The target is BPTI/Kunitz domain-containing protein 1 from Pinctada maxima.

Target sequence: KYPPGPIYPHRPIYPIQPVYPDHCPGVCYIACPNGNIHDRNGCPICRCRPDECTLPRKIGPCRASIPRYYFNFVTKRCELFFWGGCQPNKNNFETIYDCQGYCGYAERRYPYPYVKRTY

Starting minibinder sequence: SREEEEEKFRSILESLRFTLEAGDFDYLRDLIRKLRAMPETQRVLRNNPELRRQFEEIVREHERRMRER

Structure prediction before any mutation:
Amino acid sequence: KYPPGPIYPHRPIYPIQPVYPDHCPGVCYIACPNGNIHDRNGCPICRCRPDECTLPRKIGPCRASIPRYYFNFVTKRCELFFWGGCQPNKNNFETIYDCQGYCGYAERRYPYPYVKRTY
Amino acid sequence: SREEEEEKFRSILESLRFTLEAGDFDYLRDLIRKLRAMPETQRVLRNNPELRRQFEEIVREHERRMRER
């Protein structure tokens, strides 16, 4: 005779989620030269990333130090930089949310297709 | 307003976490230095213990990562 295993009625095992962009709803027929914008969940939506999001950050020649955001096309994330206060390029946003709305959110990470085993 | 400064600071904290995660530690050092010099930051850290705690956690992790190289 062997004891039954532990029971955790308030600890649900969440389903394994292979968190890939292709698990996202919809199919996008638009060919996007800079990739699709990704939503907050890391899913591509049927909108192309604007060319402005490929511009490098531009501090400019003025000597202010104003916190702004730009989309880093290498990391695919909106990142903080300190703008000089004049002559911005269009990859310059007042809040991270404005940057994410215009250029998109980072692609979701998807480690393994497994969730942790429970014992 | 105080609420606007705090919300902007939450946005700043999110970006600092991304910079820390990306491993750009020299750039993060420069960002932290410039942020500390801002009166708006000083007000937020004085008036909001939770945001101060979050900021200090980022700073401590950054310092740890810099010393390990």

All structures and binding effects described here are predictions, not measurements.

## Design 1

Problem: What does S15L, in the binder's first helix, do to the starting design?

Solution: Computed binding goes down sharply. S15 rests against target Y69 and L80 and hydrogen-bonds to the L80 backbone. With leucine, the binder cannot be placed reliably, probably because the larger side chain does not fit. The starting sequence remains the working design.

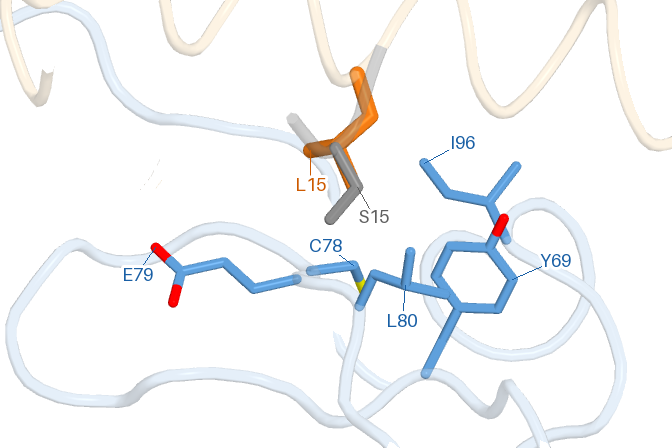
S15L near target Y69, L80 and I96, with the old side chain gray, the new one orange and target residues blue. In every panel, a dashed line is a polar contact in that particular model; only those that persist from model to model count as bonds in the text.

## Design 2

Problem: How does L31N, a polar replacement in the second helix, fare?

Solution: The predicted effect is about neutral, and L31 stays. Leucine touches target L80 and F82, while asparagine reaches only L80. Binder E21 loses its salt bridge to target R77, among other losses, but binder S11 and I12 gain contacts, which may compensate.

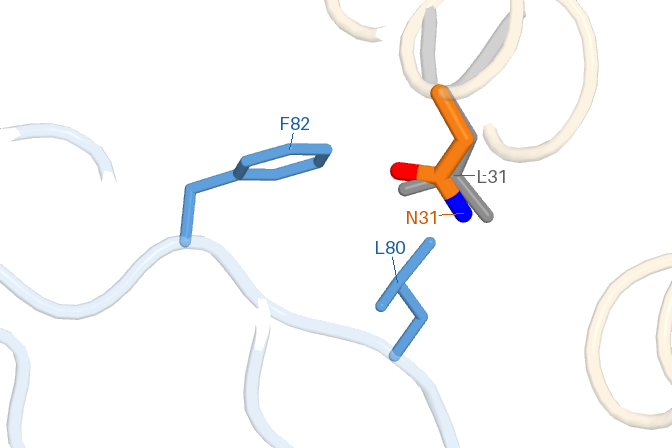
L31N beside target L80 and F82, with the old binder overlaid on the new pose.

## Design 3

Problem: L35F puts an aromatic ring in the second helix. What follows?

Solution: The prediction is roughly level, so L35 stays. Leucine sits against target F82, which the ring only grazes. The binder shifts, giving up the S15 hydrogen bond and E21 salt bridge while its R17 meets target P6 and I7. The added bulk appears merely to trade contacts.

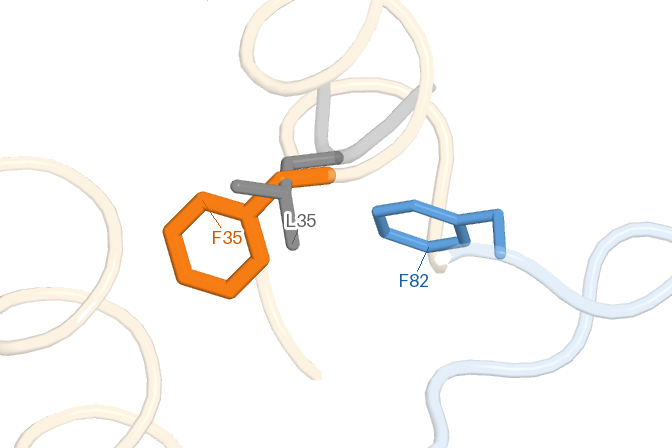
L35F beside target F82, with the old binder overlaid on the new pose.

## Design 4

Problem: What is the effect of L16V in the first helix?

Solution: It is computed to be unfavorable and is dropped. L16 only brushes target L80, yet valine leaves the binding arrangement uncertain. The contacts do not explain this, though valine's lower helix propensity might.

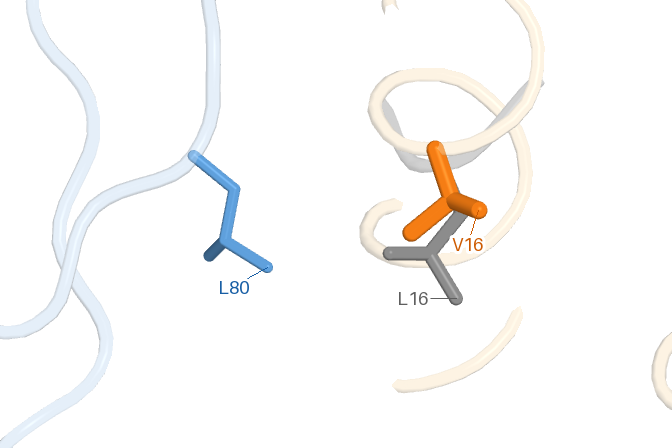
L16V beside target L80.

## Design 5

Problem: How do S11E and F18Y, both in the first helix, perform together?

Solution: The pair comes out far ahead in the prediction, giving a new working design. Binder E11 loses serine's hydrogen bonds to target Y69, keeps the one to the I96 backbone, and lies along T95 and Y97 as well as I96. Binder Y18 touches target R77 and I96, as phenylalanine does. Nearby, binder E14 gains a hydrogen bond to target Q100, and binder S15 meets target E79. Glutamate's reach may help, but this design cannot separate the mutations.

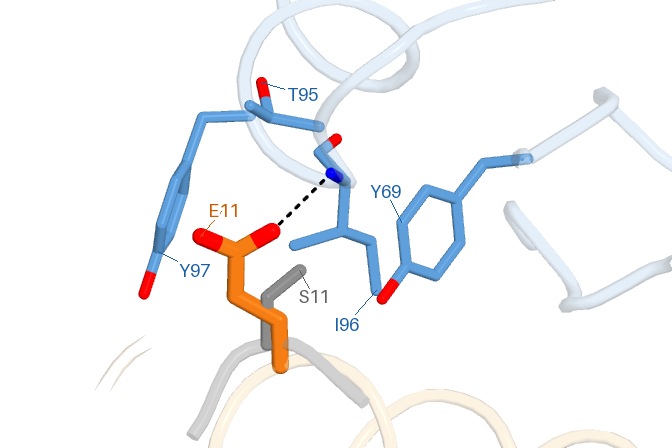
S11E among target Y69, T95, I96 and Y97.

## Design 6

Problem: F25L removes a ring from the second helix. What happens?

Solution: Computed binding is essentially unchanged, and F25 stays. Neither side chain touches the target consistently, which probably explains the tolerance, although a few polar contacts change elsewhere.

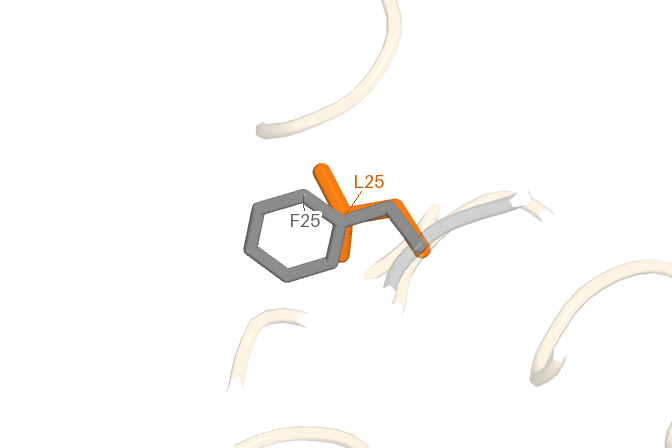
F25L, with no target residue close enough to draw.

## Design 7

Problem: How does E14T, in the first helix, compare with the working design?

Solution: The predicted effect is positive, and T14 is carried forward. Threonine keeps the contact with target I96 but loses the hydrogen bond to Q100. That bond seems dispensable, and a short, uncharged side chain may be a better neighbor for hydrophobic I96.

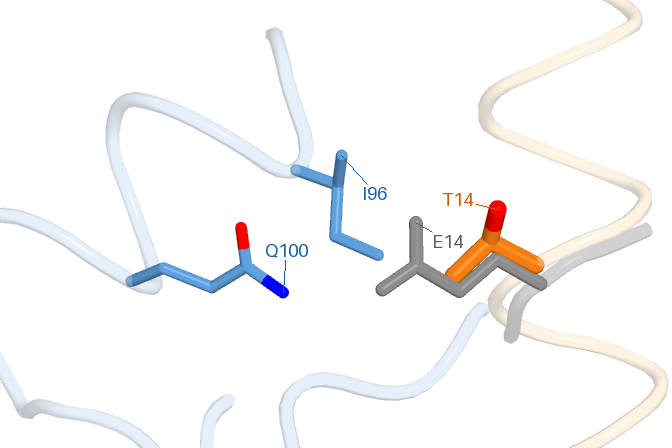
E14T beside target I96 and Q100.

## Design 8

Problem: E11S restores the original serine. Which way does the prediction move?

Solution: Computed binding goes down, so E11 stays. Serine still touches target I96 but loses T95, Y97 and the hydrogen bond to the I96 backbone. Binder I12 also loses its hold on target Y69 and L80. This single reversal supports a contribution from E11 itself, plausibly through its longer side chain.

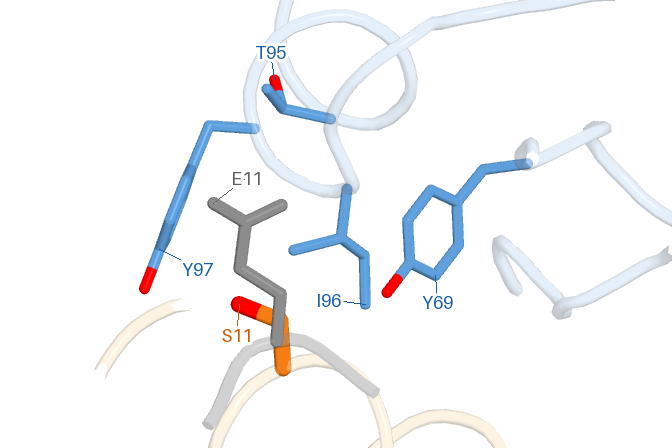
E11S among target Y69, T95, I96 and Y97.

## Design 9

Problem: What comes of Y18L, an aromatic-to-aliphatic mutation in the first helix?

Solution: It comes out far behind in the prediction, and Y18 stays. Leucine retains the contact with target R77 and adds target I16, but the binder shifts toward target I13 and P15. Binder E7 loses a hydrogen bond to target Y97, while target I96 loses its hydrogen bond from binder E11 and its contact with binder T14. A flat ring against R77 may help hold the helix in position.

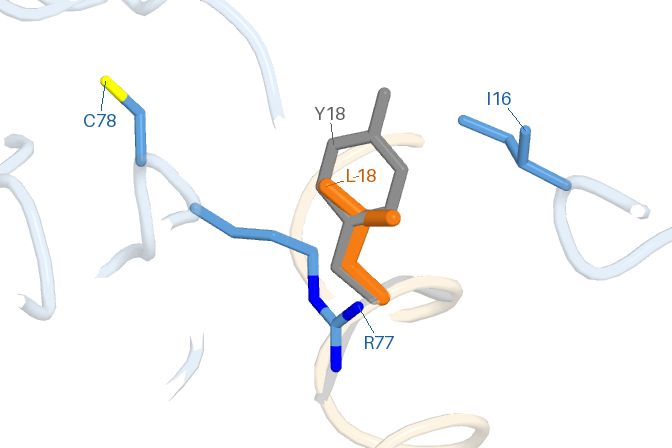
Y18L near target I16, R77 and C78, with the old binder overlaid on the new pose.

## Design 10

Problem: E21S and K34W remove a charge from each of the first two helices. What is the result?

Solution: The predicted effect is strongly negative, and neither is kept. Binder E21 forms a salt bridge with target R77, and binder K34 leans on target F82. The mutant has no dependable placement. Serine cannot make that bridge and tryptophan may crowd F82, so either could be responsible.

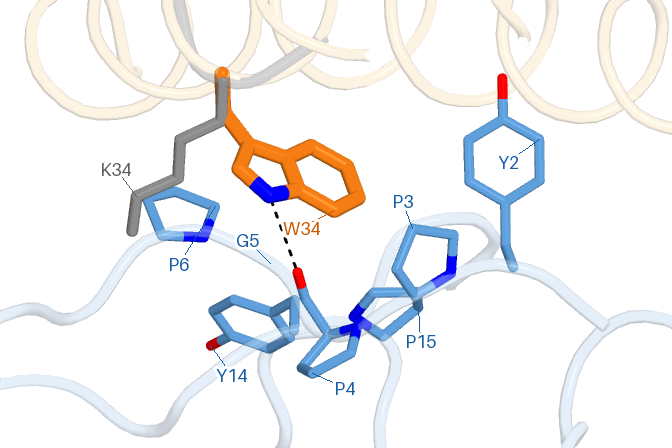
K34W near target Y2, P6 and Y14, with the old binder overlaid on the new pose.

## Design 11

Problem: What happens when Y18E in the first helix accompanies L31A in the second?

Solution: Computed binding drops steeply, and the working design stands. The mutations remove the ring facing target R77 and the leucine covering target L80 and F82, and no convincing complex emerges. Designs 2 and 9 make the ring the likelier cause, but neither mutation is tested alone.

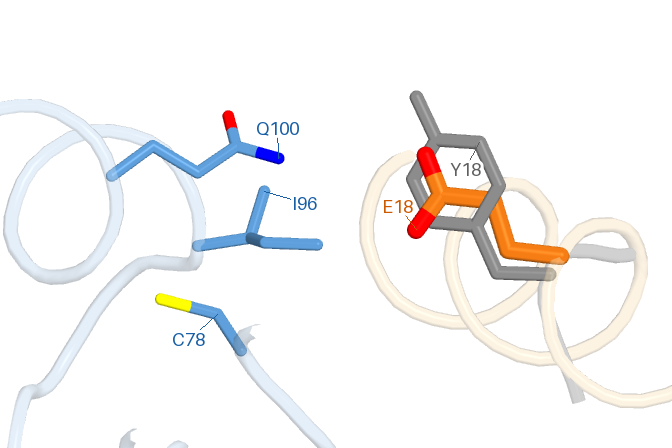
Y18E near target C78, I96 and Q100, with the old binder overlaid on the new pose.

## Design 12

Problem: How does the binder respond to Y27Q plus K34I in its second helix?

Solution: The pair is computed to be highly unfavorable and is discarded. Binder Y27 lies against target R57 and hydrogen-bonds to the L80 backbone, while binder K34 touches target F82. The mutant's position is uncertain. Glutamine lacks tyrosine's flat surface and isoleucine lacks lysine's reach, and either loss could matter.

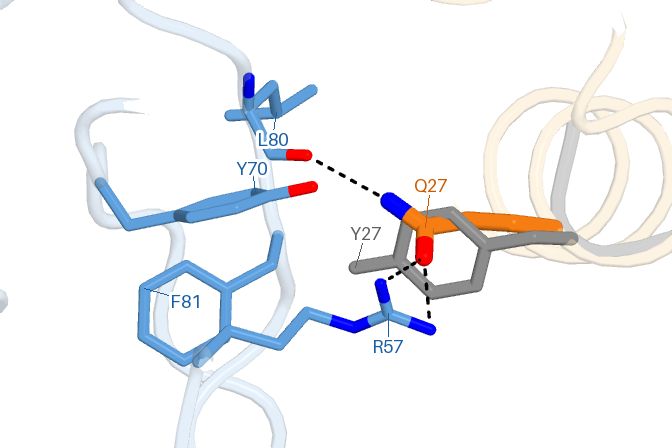
Y27Q near target R57, L80 and F81, with the old binder overlaid on the new pose.

## Design 13

Problem: What do E11Y in the first helix and M38R in a loop do together?

Solution: They fall far behind in the prediction, and both are dropped. Binder E11 spans target T95 to Y97, and binder M38 nestles against target P67 and F82. No reliable interface remains after the mutations. A bulky ring may fit the first site poorly, or a charge may disturb the hydrophobic second.

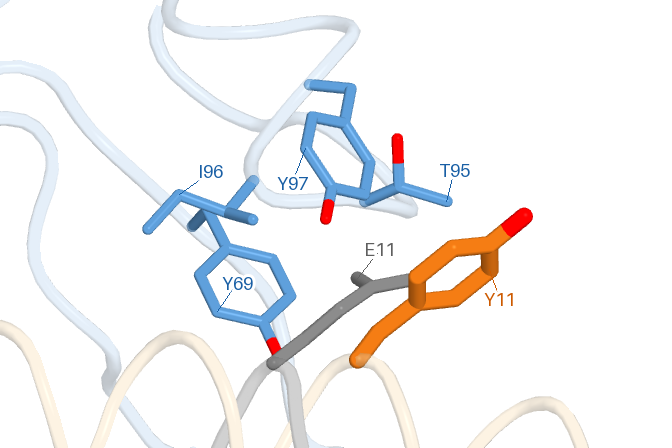
E11Y among target Y69, T95, I96 and Y97.

## Design 14

Problem: S15A removes a hydroxyl from the first helix. How does it fare?

Solution: Computed binding goes up slightly, and A15 joins the working design. Alanine keeps the contacts with target Y69, E79 and L80 without the hydrogen bond to the L80 backbone. Together with S15L, this suggests that small size matters more here than that bond. Alanine's preference for helices may also help.

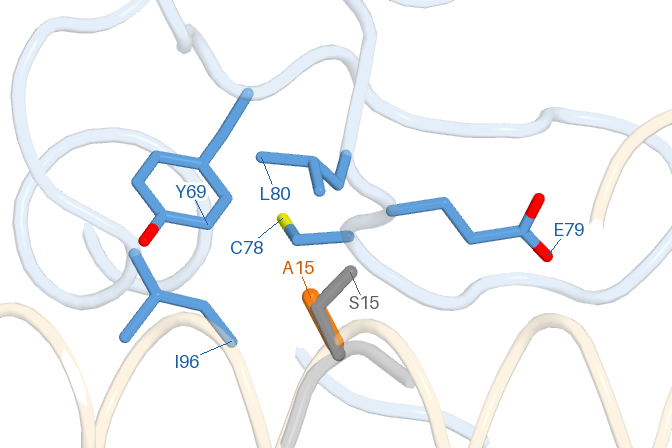
S15A among target Y69, E79 and L80.

## What the predictions favor

The best design carries S11E, E14T, S15A and F18Y. It comes out far ahead of the start in the prediction, with a confidently modelled interface.

Final sequence: SREEEEEKFREILTALRYTLEAGDFDYLRDLIRKLRAMPETQRVLRNNPELRRQFEEIVREHERRMRER

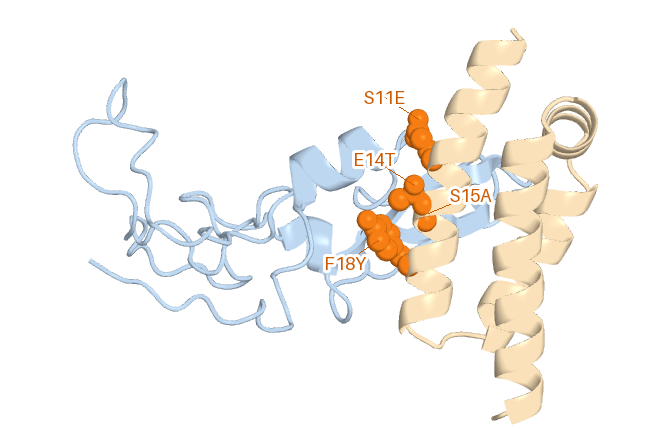
The final complex, with the target pale blue, the binder pale orange and side chains that differ from the start as orange spheres.

On the binder's first helix, the predictions favor glutamate at 11 along target T95 to Y97, threonine at 14 beside target I96, a very small residue at 15 against target Y69 and L80, and an aromatic ring at 18 against target R77. Binder I12 and the E21 salt bridge complete this face.

Beyond that helix, the favored design keeps Y27 against target R57 and the L80 backbone, while binder L31, K34, L35 and M38 cover the hydrophobic target patch of P67, L80 and F82. Binder positions 31 and 35 tolerate some change, and the evidence for 21, 27, 34 and 38 comes only from paired mutations.

The predictions argue against bulk at binder position 15, valine at 16, a return to serine at 11 and loss of the ring at 18. Overall, they appear to reward close fit more than the preservation of every hydrogen bond.